# Mutating a nanobody against a DUF424 domain-containing protein

The binder covers a surface made mostly of β-strands, bordered by helices and loops, on a DUF424 domain-containing protein from unclassified Nitrososphaerota. This surface mixes nonpolar, polar and charged side chains.

Target sequence: MSSFSVRTGGHAGSALLNICDDDLLGRRITDGDRTMEIGGYYRERLVGRDEAARLLSESHIINMVGERTVGLALELEVGVEDAVRRIGGVPFLLVFKM

Starting nanobody (VHH): QVQLQESGGGLVQPGGSLRLSCAASGSISINNTMGWYRQTPGNQRELVATIMPGGILIYADSLKGRFTISRENAENTVYLQMNSLKPEDTAIYYCKYTLITRSGRTYDYWGQGTQVTVSS

Predicted complex (target, then binder):
């Protein structure tokens, strides 16, 4: 079963969402001579696809990591494909709806 | 129009620790990347560590485990904790702030640098 790890918050009246594929938590991802870590800022609770979709639609500042997370966001037209960046093969997408 | 104030550099013996800080002010936003680069004479600035929006941490692979980047709750100040320092860590350490606009455009700002010298 696929799930998403999320952490929600607020900033100056705007809804903030950090969301990633759950299997990326605690992984060390190497890209050349760089290492990426995805940790506590993405860890608060696990949610399924329906709740992830709702959070992606409702949030104003969205930080997304992983194939499943970015794929879902693009299906929902949250962000655009040419804004996706990759680090060590892992896609990353930032959306600022304001 | 971002201003960066670096501090915490200095002279330390091998095996010692230092903590660098960088405070950003001016036209700042939550949508930023902050980090540390270092430079020795005659060489390009090289990545030490950065913290991206949402708190993704990126380290130069060779420095991971000895150096840790962190950010204050307000996200206007970043710290670099440097442990187990070696003479090859001697360099000028620069804070970098990258502003990301709503249109996705980026603007880079650099601090003046702080000298770290590791010597017995």
């Amino acid at each position: 079963m696929s799930s998403f790890s999320v952490r929600t918050g607020g900033h100056a009246g705007s809804a903030l969402l950090n969301i990633c594929d759950d299997d990326l938590l605690g992984r060390r991802i190497t890209d050349g001579d760089r290492t990426m870590e995805i940790g506590g800022y993405y860890r608060e609770r696990l949610v399924g696809r329906d709740e992830a979709a709702r959070l992606l639609s409702e949030s104003h500042i969205i930080n997304m990591v992983g194939e499943r997370t970015v794929g879902l966001a693009l299906e929902l037209e949250v962000g655009v494909e040419d804004a996706v960046r990759r680090i060590g093969g892992v896609p990353f997408l930032l959306v600022f709806k304001m | 129009q971002v201003q960066l104030q670096e501090s915490g550099g200095g002279l330390v013996q091998p095996g010692g620790s230092l903590r660098l800080s960088c405070a950003a002010s001016g036209s700042i936003s939550i949508n930023n990347t902050m980090g540390w680069y270092r430079q020795t004479p005659g060489n390009q600035r090289e990545l030490v560590a950065t913290i991206m929006p949402g708190g993704i941490l990126i380290y130069a692979d060779s420095l991971k485990g000895r150096f840790t980047i962190s950010r204050e709750n307000a996200e206007n100040t970043v710290y670099l904790q440097m442990n187990s320092l070696k003479p090859e860590d001697t360099a000028i350490y620069y804070c970098k702030y990258t502003l990301i606009t709503r249109s996705g455009r980026t603007y880079d700002y650099w601090g003046q640098g702080t000298q770290v010298t590791v010597s017995s």

Every structure here, and every gain, loss or neutral effect, is a computational estimate rather than a measurement. Each step mutates the best design so far and is compared with it.

## 1. G55K and Y59L

Are G55K and Y59L likely to hurt the interaction? Yes, the predicted loss is large, so both are dropped.

In the binder's CDR2, Gly55 grazes target Tyr41, and Tyr59 pairs its backbone with target Thr35. The mutant cannot be placed reliably, so contacts cannot explain the loss.

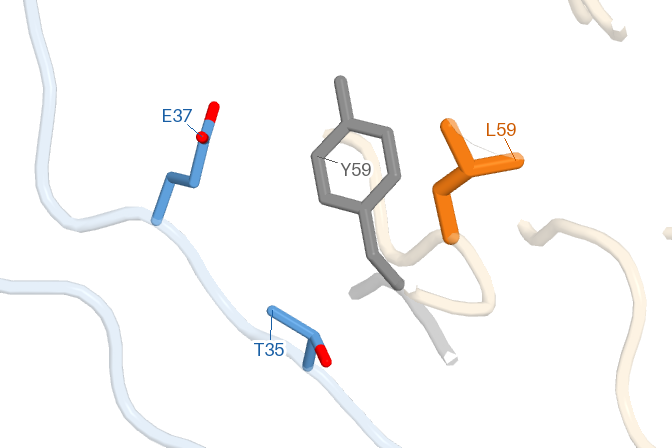
Y59L near target Thr35 and Glu37, with the old side chain gray, the new one orange and target residues blue. Throughout, dashed lines are the polar contacts of just the one model drawn; the text follows the consensus of the predictions, so the two can differ.

## 2. G54S and L57I

Is the G54S/L57I variant likely to gain or lose affinity? It is predicted to lose a great deal, and the starting design stays.

Within CDR2, Gly54 lies near target Asn18, Tyr41, Tyr42 and Asn63, while Leu57 pairs backbones with target Glu37. Serine might crowd that spot, but no dependable structure emerges to check.

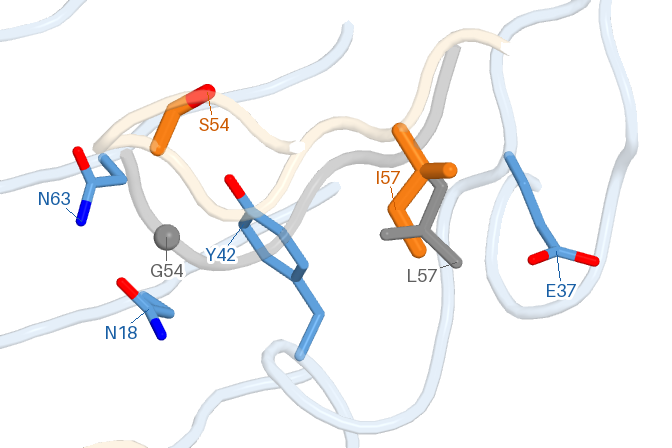
G54S and L57I beside target Asn18, Glu37, Tyr42 and Asn63.

## 3. N31V

Would you keep N31V or drop it? Keep it; predicted binding improves, making this the best design so far.

Asn31 in CDR1 only brushes target Leu94 and Phe96, whereas valine packs against both and against target Ile61. A nonpolar side chain probably suits this greasy patch better than an amide. The gain comes although binder Lys64 loses its salt bridge to target Glu37.

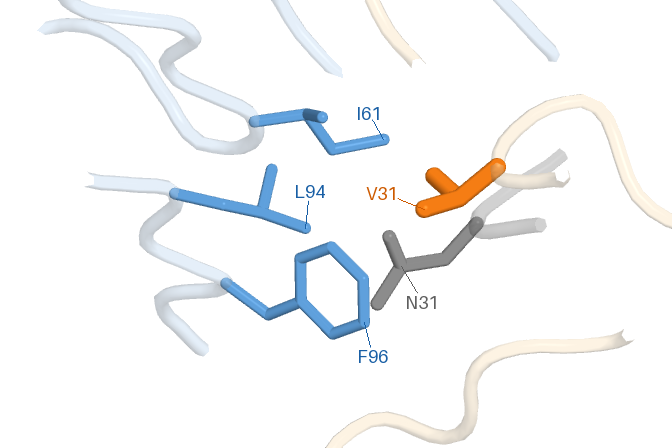
N31V with target Ile61, Leu94 and Phe96.

## 4. I30W and L57Y

Is predicted binding lower or higher after I30W and L57Y? Much lower, so neither is kept.

Position 30 in CDR1 still rests on target His11, and position 57 still pairs with target Glu37. Binder Gly54 loses a backbone hydrogen bond to target Asn18, but the contacts hardly account for so large a drop.

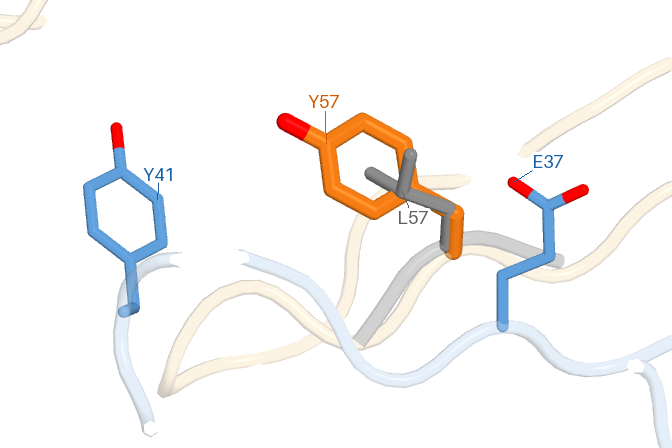
L57Y with target Glu37 and Tyr41.

## 5. V31I and L57R

Is V31I with L57R beneficial, detrimental or neutral? Detrimental in the prediction, so both are discarded.

Like valine, Ile31 meets target Ile61, Leu94 and Phe96, and Arg57 retains the backbone bond to target Glu37. Binder Arg102 loses its hydrogen bond to the backbone of target Lys97. Neither mutation can be singled out.

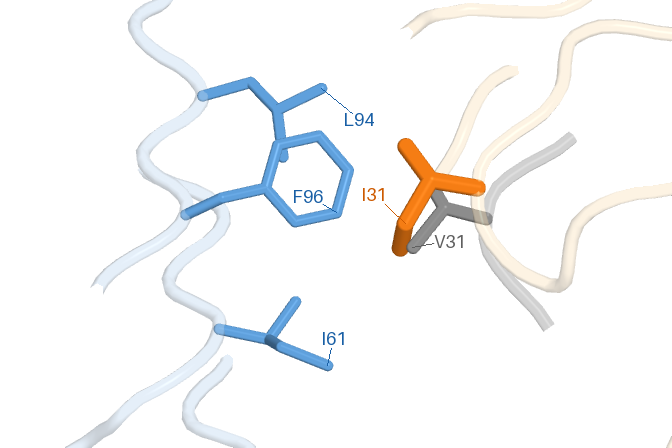
V31I with target Ile61, Leu94 and Phe96.

## 6. P53Q and Y59E

Are P53Q and Y59E tolerated without loss of affinity? No, computed affinity falls sharply, and the pair is dropped.

Pro53 in CDR2 skims target Tyr42, Asn63 and Leu94, while binder Tyr59 bonds to target Thr35 and leans on target Glu37. A new glutamate could repel Glu37, though the mutant's placement is too uncertain to tell.

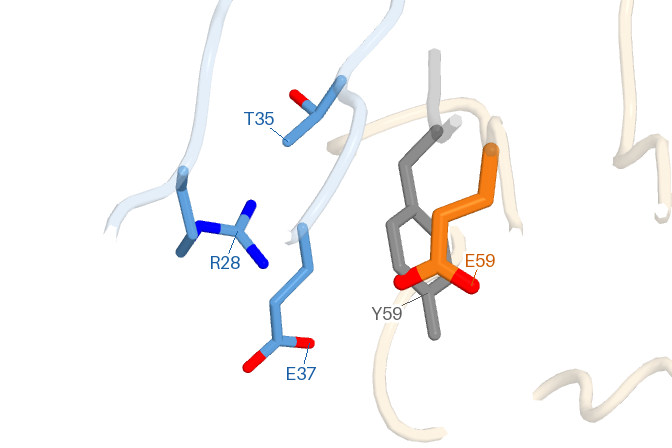
Y59E with target Arg28, Thr35 and Glu37.

## 7. I56T and Y59N

Are I56T and Y59N likely to weaken the interaction? Yes, severely in the model, so neither goes forward.

Ile56 in CDR2 nestles among target Met36, Tyr42, Val65 and Phe92, and binder Tyr59 lies against target Glu37. Smaller, more polar replacements plausibly sacrifice this packing, but there is no trustworthy mutant complex to inspect.

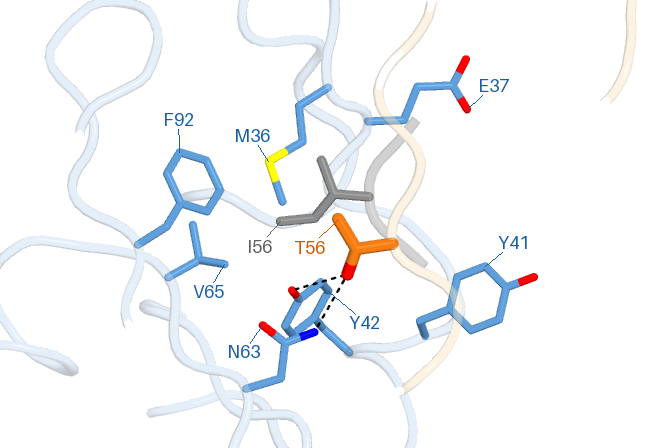
I56T among target residues including Met36, Tyr42, Val65 and Phe92.

## 8. I30W and P53L

Should I30W with P53L gain or lose affinity? It is expected to lose affinity and is set aside.

Binder Trp30 keeps the contact with target His11 and adds target Ile61. Leu53 makes a backbone hydrogen bond to target Asn63, which proline only grazed. Binder Arg102 loses its bond to target Lys97. Added contacts need not mean a better fit.

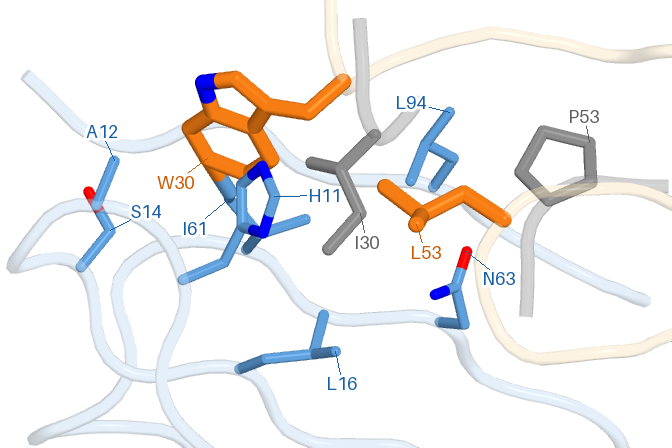
I30W and P53L near target His11, Ile61, Asn63 and Leu94.

## 9. P53I

Would you keep P53I or drop it? Drop it; predicted binding suffers badly.

Unlike proline, Ile53 reaches target His11 and bonds through its backbone to target Asn63. However, binder Ile30, Ile56 and Ile58 lose their packing against target His11, Val65 and Met36, respectively. Proline's rigid ring may hold CDR2 in a shape that seats its neighbors.

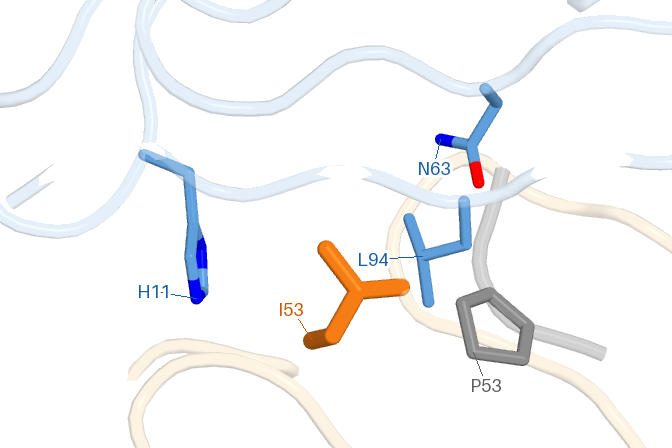
P53I with target His11, Asn63 and Leu94.

## 10. V31N and L57I

Is modelled binding lower or higher after V31N and L57I? Far lower, so the binder retains Val31 and Leu57.

Restoring asparagine presumably forfeits the packing against target Ile61, Leu94 and Phe96. L57I, opposite target Glu37, also appears in step 2 and may contribute. No reliable complex is available to confirm either idea.

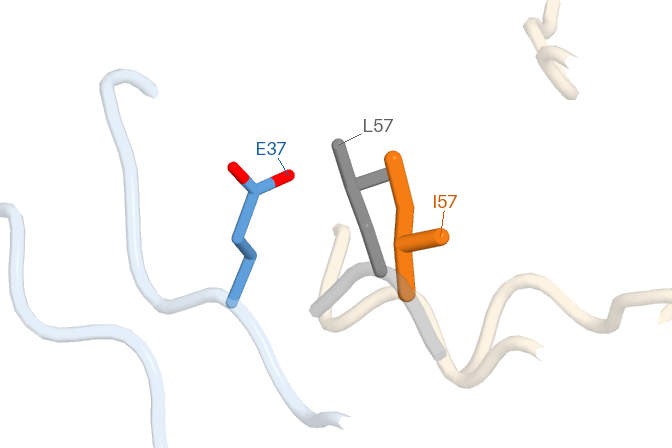
L57I beside target Glu37.

## 11. I100W

Is I100W beneficial, detrimental or neutral? About neutral by computation, so the best design so far stands.

Ile100 in CDR3 lightly touches target Leu94 and Phe96, while tryptophan packs against target Arg85 and Leu94. Losses elsewhere may cancel this: binder Ile58 leaves target Met36, and binder Arg102 releases target Lys97.

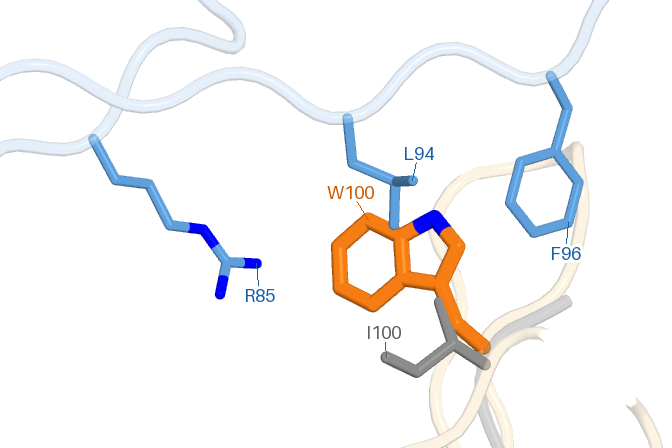
I100W with target Arg85, Leu94 and Phe96.

## 12. P53A and G55S

Does the binder tolerate P53A and G55S without losing affinity? No, the predicted loss is steep, and both are rejected.

Binder Pro53 and Gly55 make only glancing contact around target Tyr42 and Tyr41, and the mutant has no clear placement. The original residues may matter mainly for the shape of the CDR2 turn.

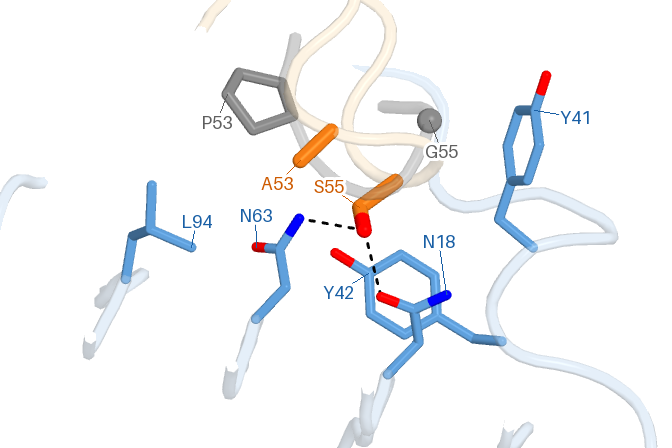
P53A and G55S near target Asn18, Tyr41, Tyr42, Asn63 and Leu94.

## 13. L57R and R102F

Are L57R and R102F likely to hurt the interaction? Yes, they are predicted to, so neither stays.

Position 57 keeps its backbone pairing with target Glu37. In CDR3, Phe102 covers target Phe96 and Met98 as arginine did, but its side chain cannot hydrogen-bond to the backbone of target Lys97. Binder Ile56 also leaves target Phe92. Either mutation could be responsible.

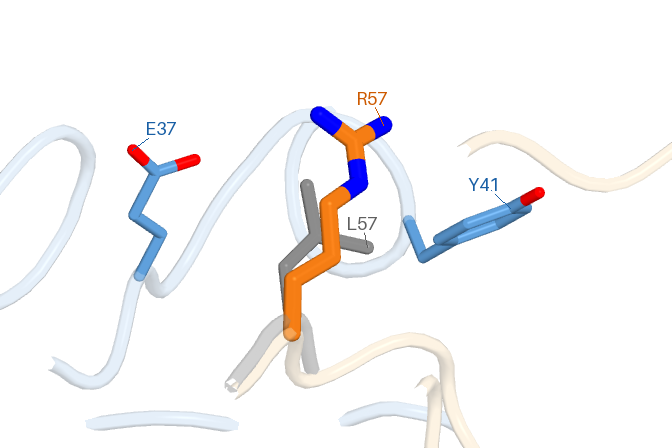
L57R with target Glu37 and Tyr41.

## 14. I58R

Is I58R likely to gain or lose affinity? A loss is predicted, so isoleucine remains.

This CDR2 position trades packing against target Arg34 and Met36 for a salt bridge with target Asp33. The binder shifts, and its framework Leu47 also leaves Arg34. The charge pair apparently does not repay the lost packing.

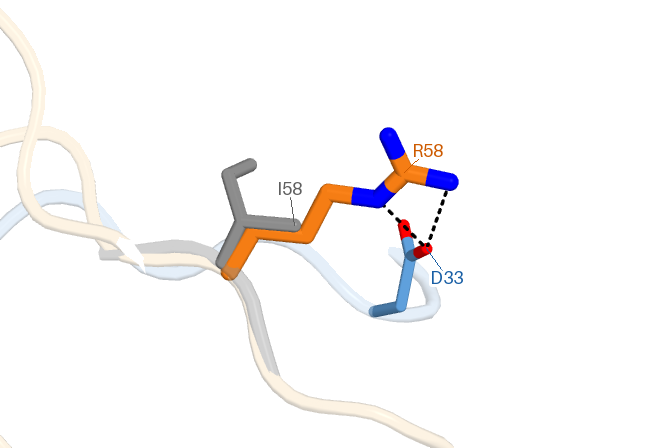
I58R with target Asp33, the old binder laid onto the new pose.

## 15. G54R

Would you keep G54R or drop it? Drop it; computed binding weakens.

Binder Arg54 preserves glycine's backbone bond to target Asn18 and adds packing against target Leu16 and Tyr41. Meanwhile, binder Ile56 and Ile58 lose target Val65 and Met36, suggesting that the extra bulk unsettles CDR2.

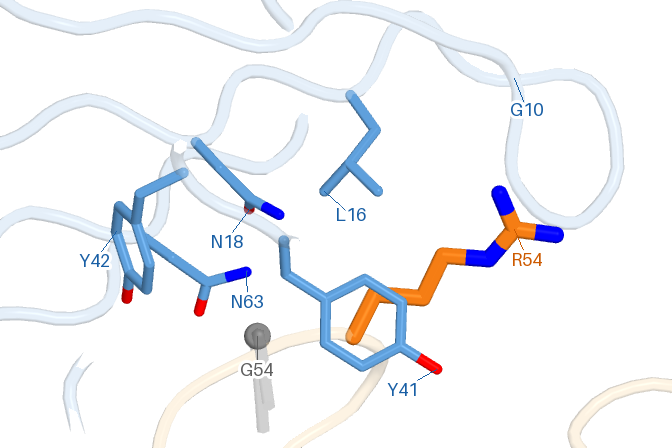
G54R among target residues including Leu16, Asn18 and Tyr41.

## 16. N32Y and I100P

Is predicted binding lower or higher after N32Y and I100P? Much higher, and both are carried forward.

Binder Pro100 packs against target Leu94 and Phe96, which isoleucine only brushed. Position 32 in CDR1 has no consistent target contact before or after. The binder shifts: its Ile30 gains a backbone bond to target His11 and packing against target Ala12 and Phe96, while CDR2 gives up some contacts. Proline may stiffen CDR3 and tyrosine may act indirectly, but their shares cannot be separated.

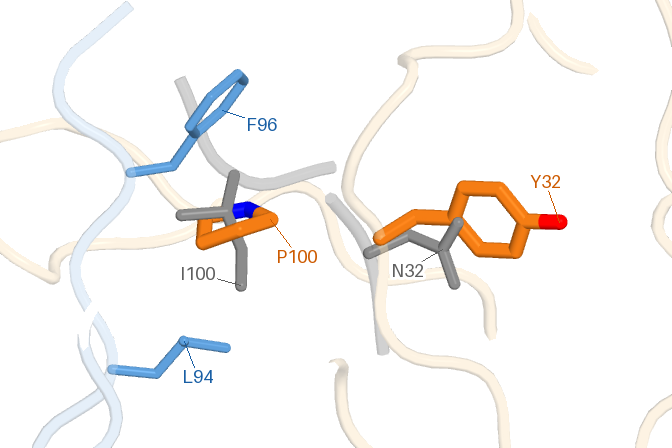
N32Y and I100P with target Leu94 and Phe96, the old binder laid onto the new pose.

## The resulting design

The overall best carries N31V, N32Y and I100P, and is predicted to bind far better than the start, with a confidently modelled interface.

Final sequence: QVQLQESGGGLVQPGGSLRLSCAASGSISIVYTMGWYRQTPGNQRELVATIMPGGILIYADSLKGRFTISRENAENTVYLQMNSLKPEDTAIYYCKYTLPTRSGRTYDYWGQGTQVTVSS

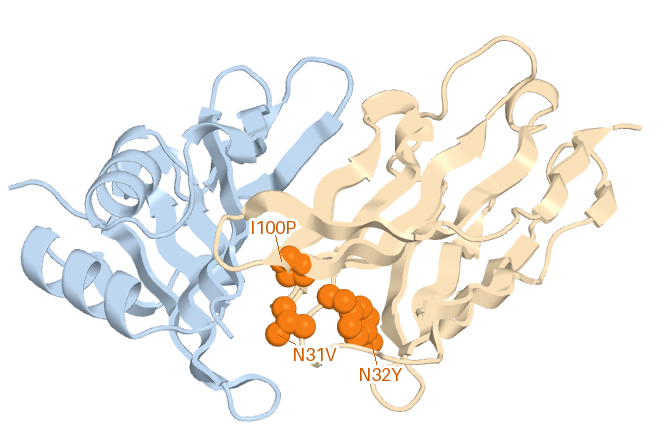
The final complex, with the target pale blue, the binder pale orange and the mutated side chains as orange spheres.

## What this target wants

The predictions favor compact, nonpolar side chains over target Ile61, Leu94 and Phe96. Binder Val31 and Pro100 supply them, supported by Ile30, Met52 and Pro53, although Pro100 is tested only alongside Tyr32.

They also favor the original CDR2, with its Pro53–Gly54–Gly55 turn, Leu57 and Tyr59. Its hydrophobic Ile56 ends up against target Tyr41 and Tyr42, and its Ile58 against target Met36, Ile87 and Phe92.

Polar contacts flank this packing. Binder Tyr59 and Asp61 pair backbones with target Thr35 and Asp33, and binder residues 101–103 with target Phe96 and Val80. Binder Lys64 and Arg105 offer positive charges to target Glu37 and Asp82.

The predictions argue against asparagine at binder position 31, isoleucine at 53, and arginine at 54 or 58. Every replacement tried at 55, 56, 57 or 59 also fares worse, though always alongside another mutation. A new contact appears to be worth little when it unseats the surrounding packing.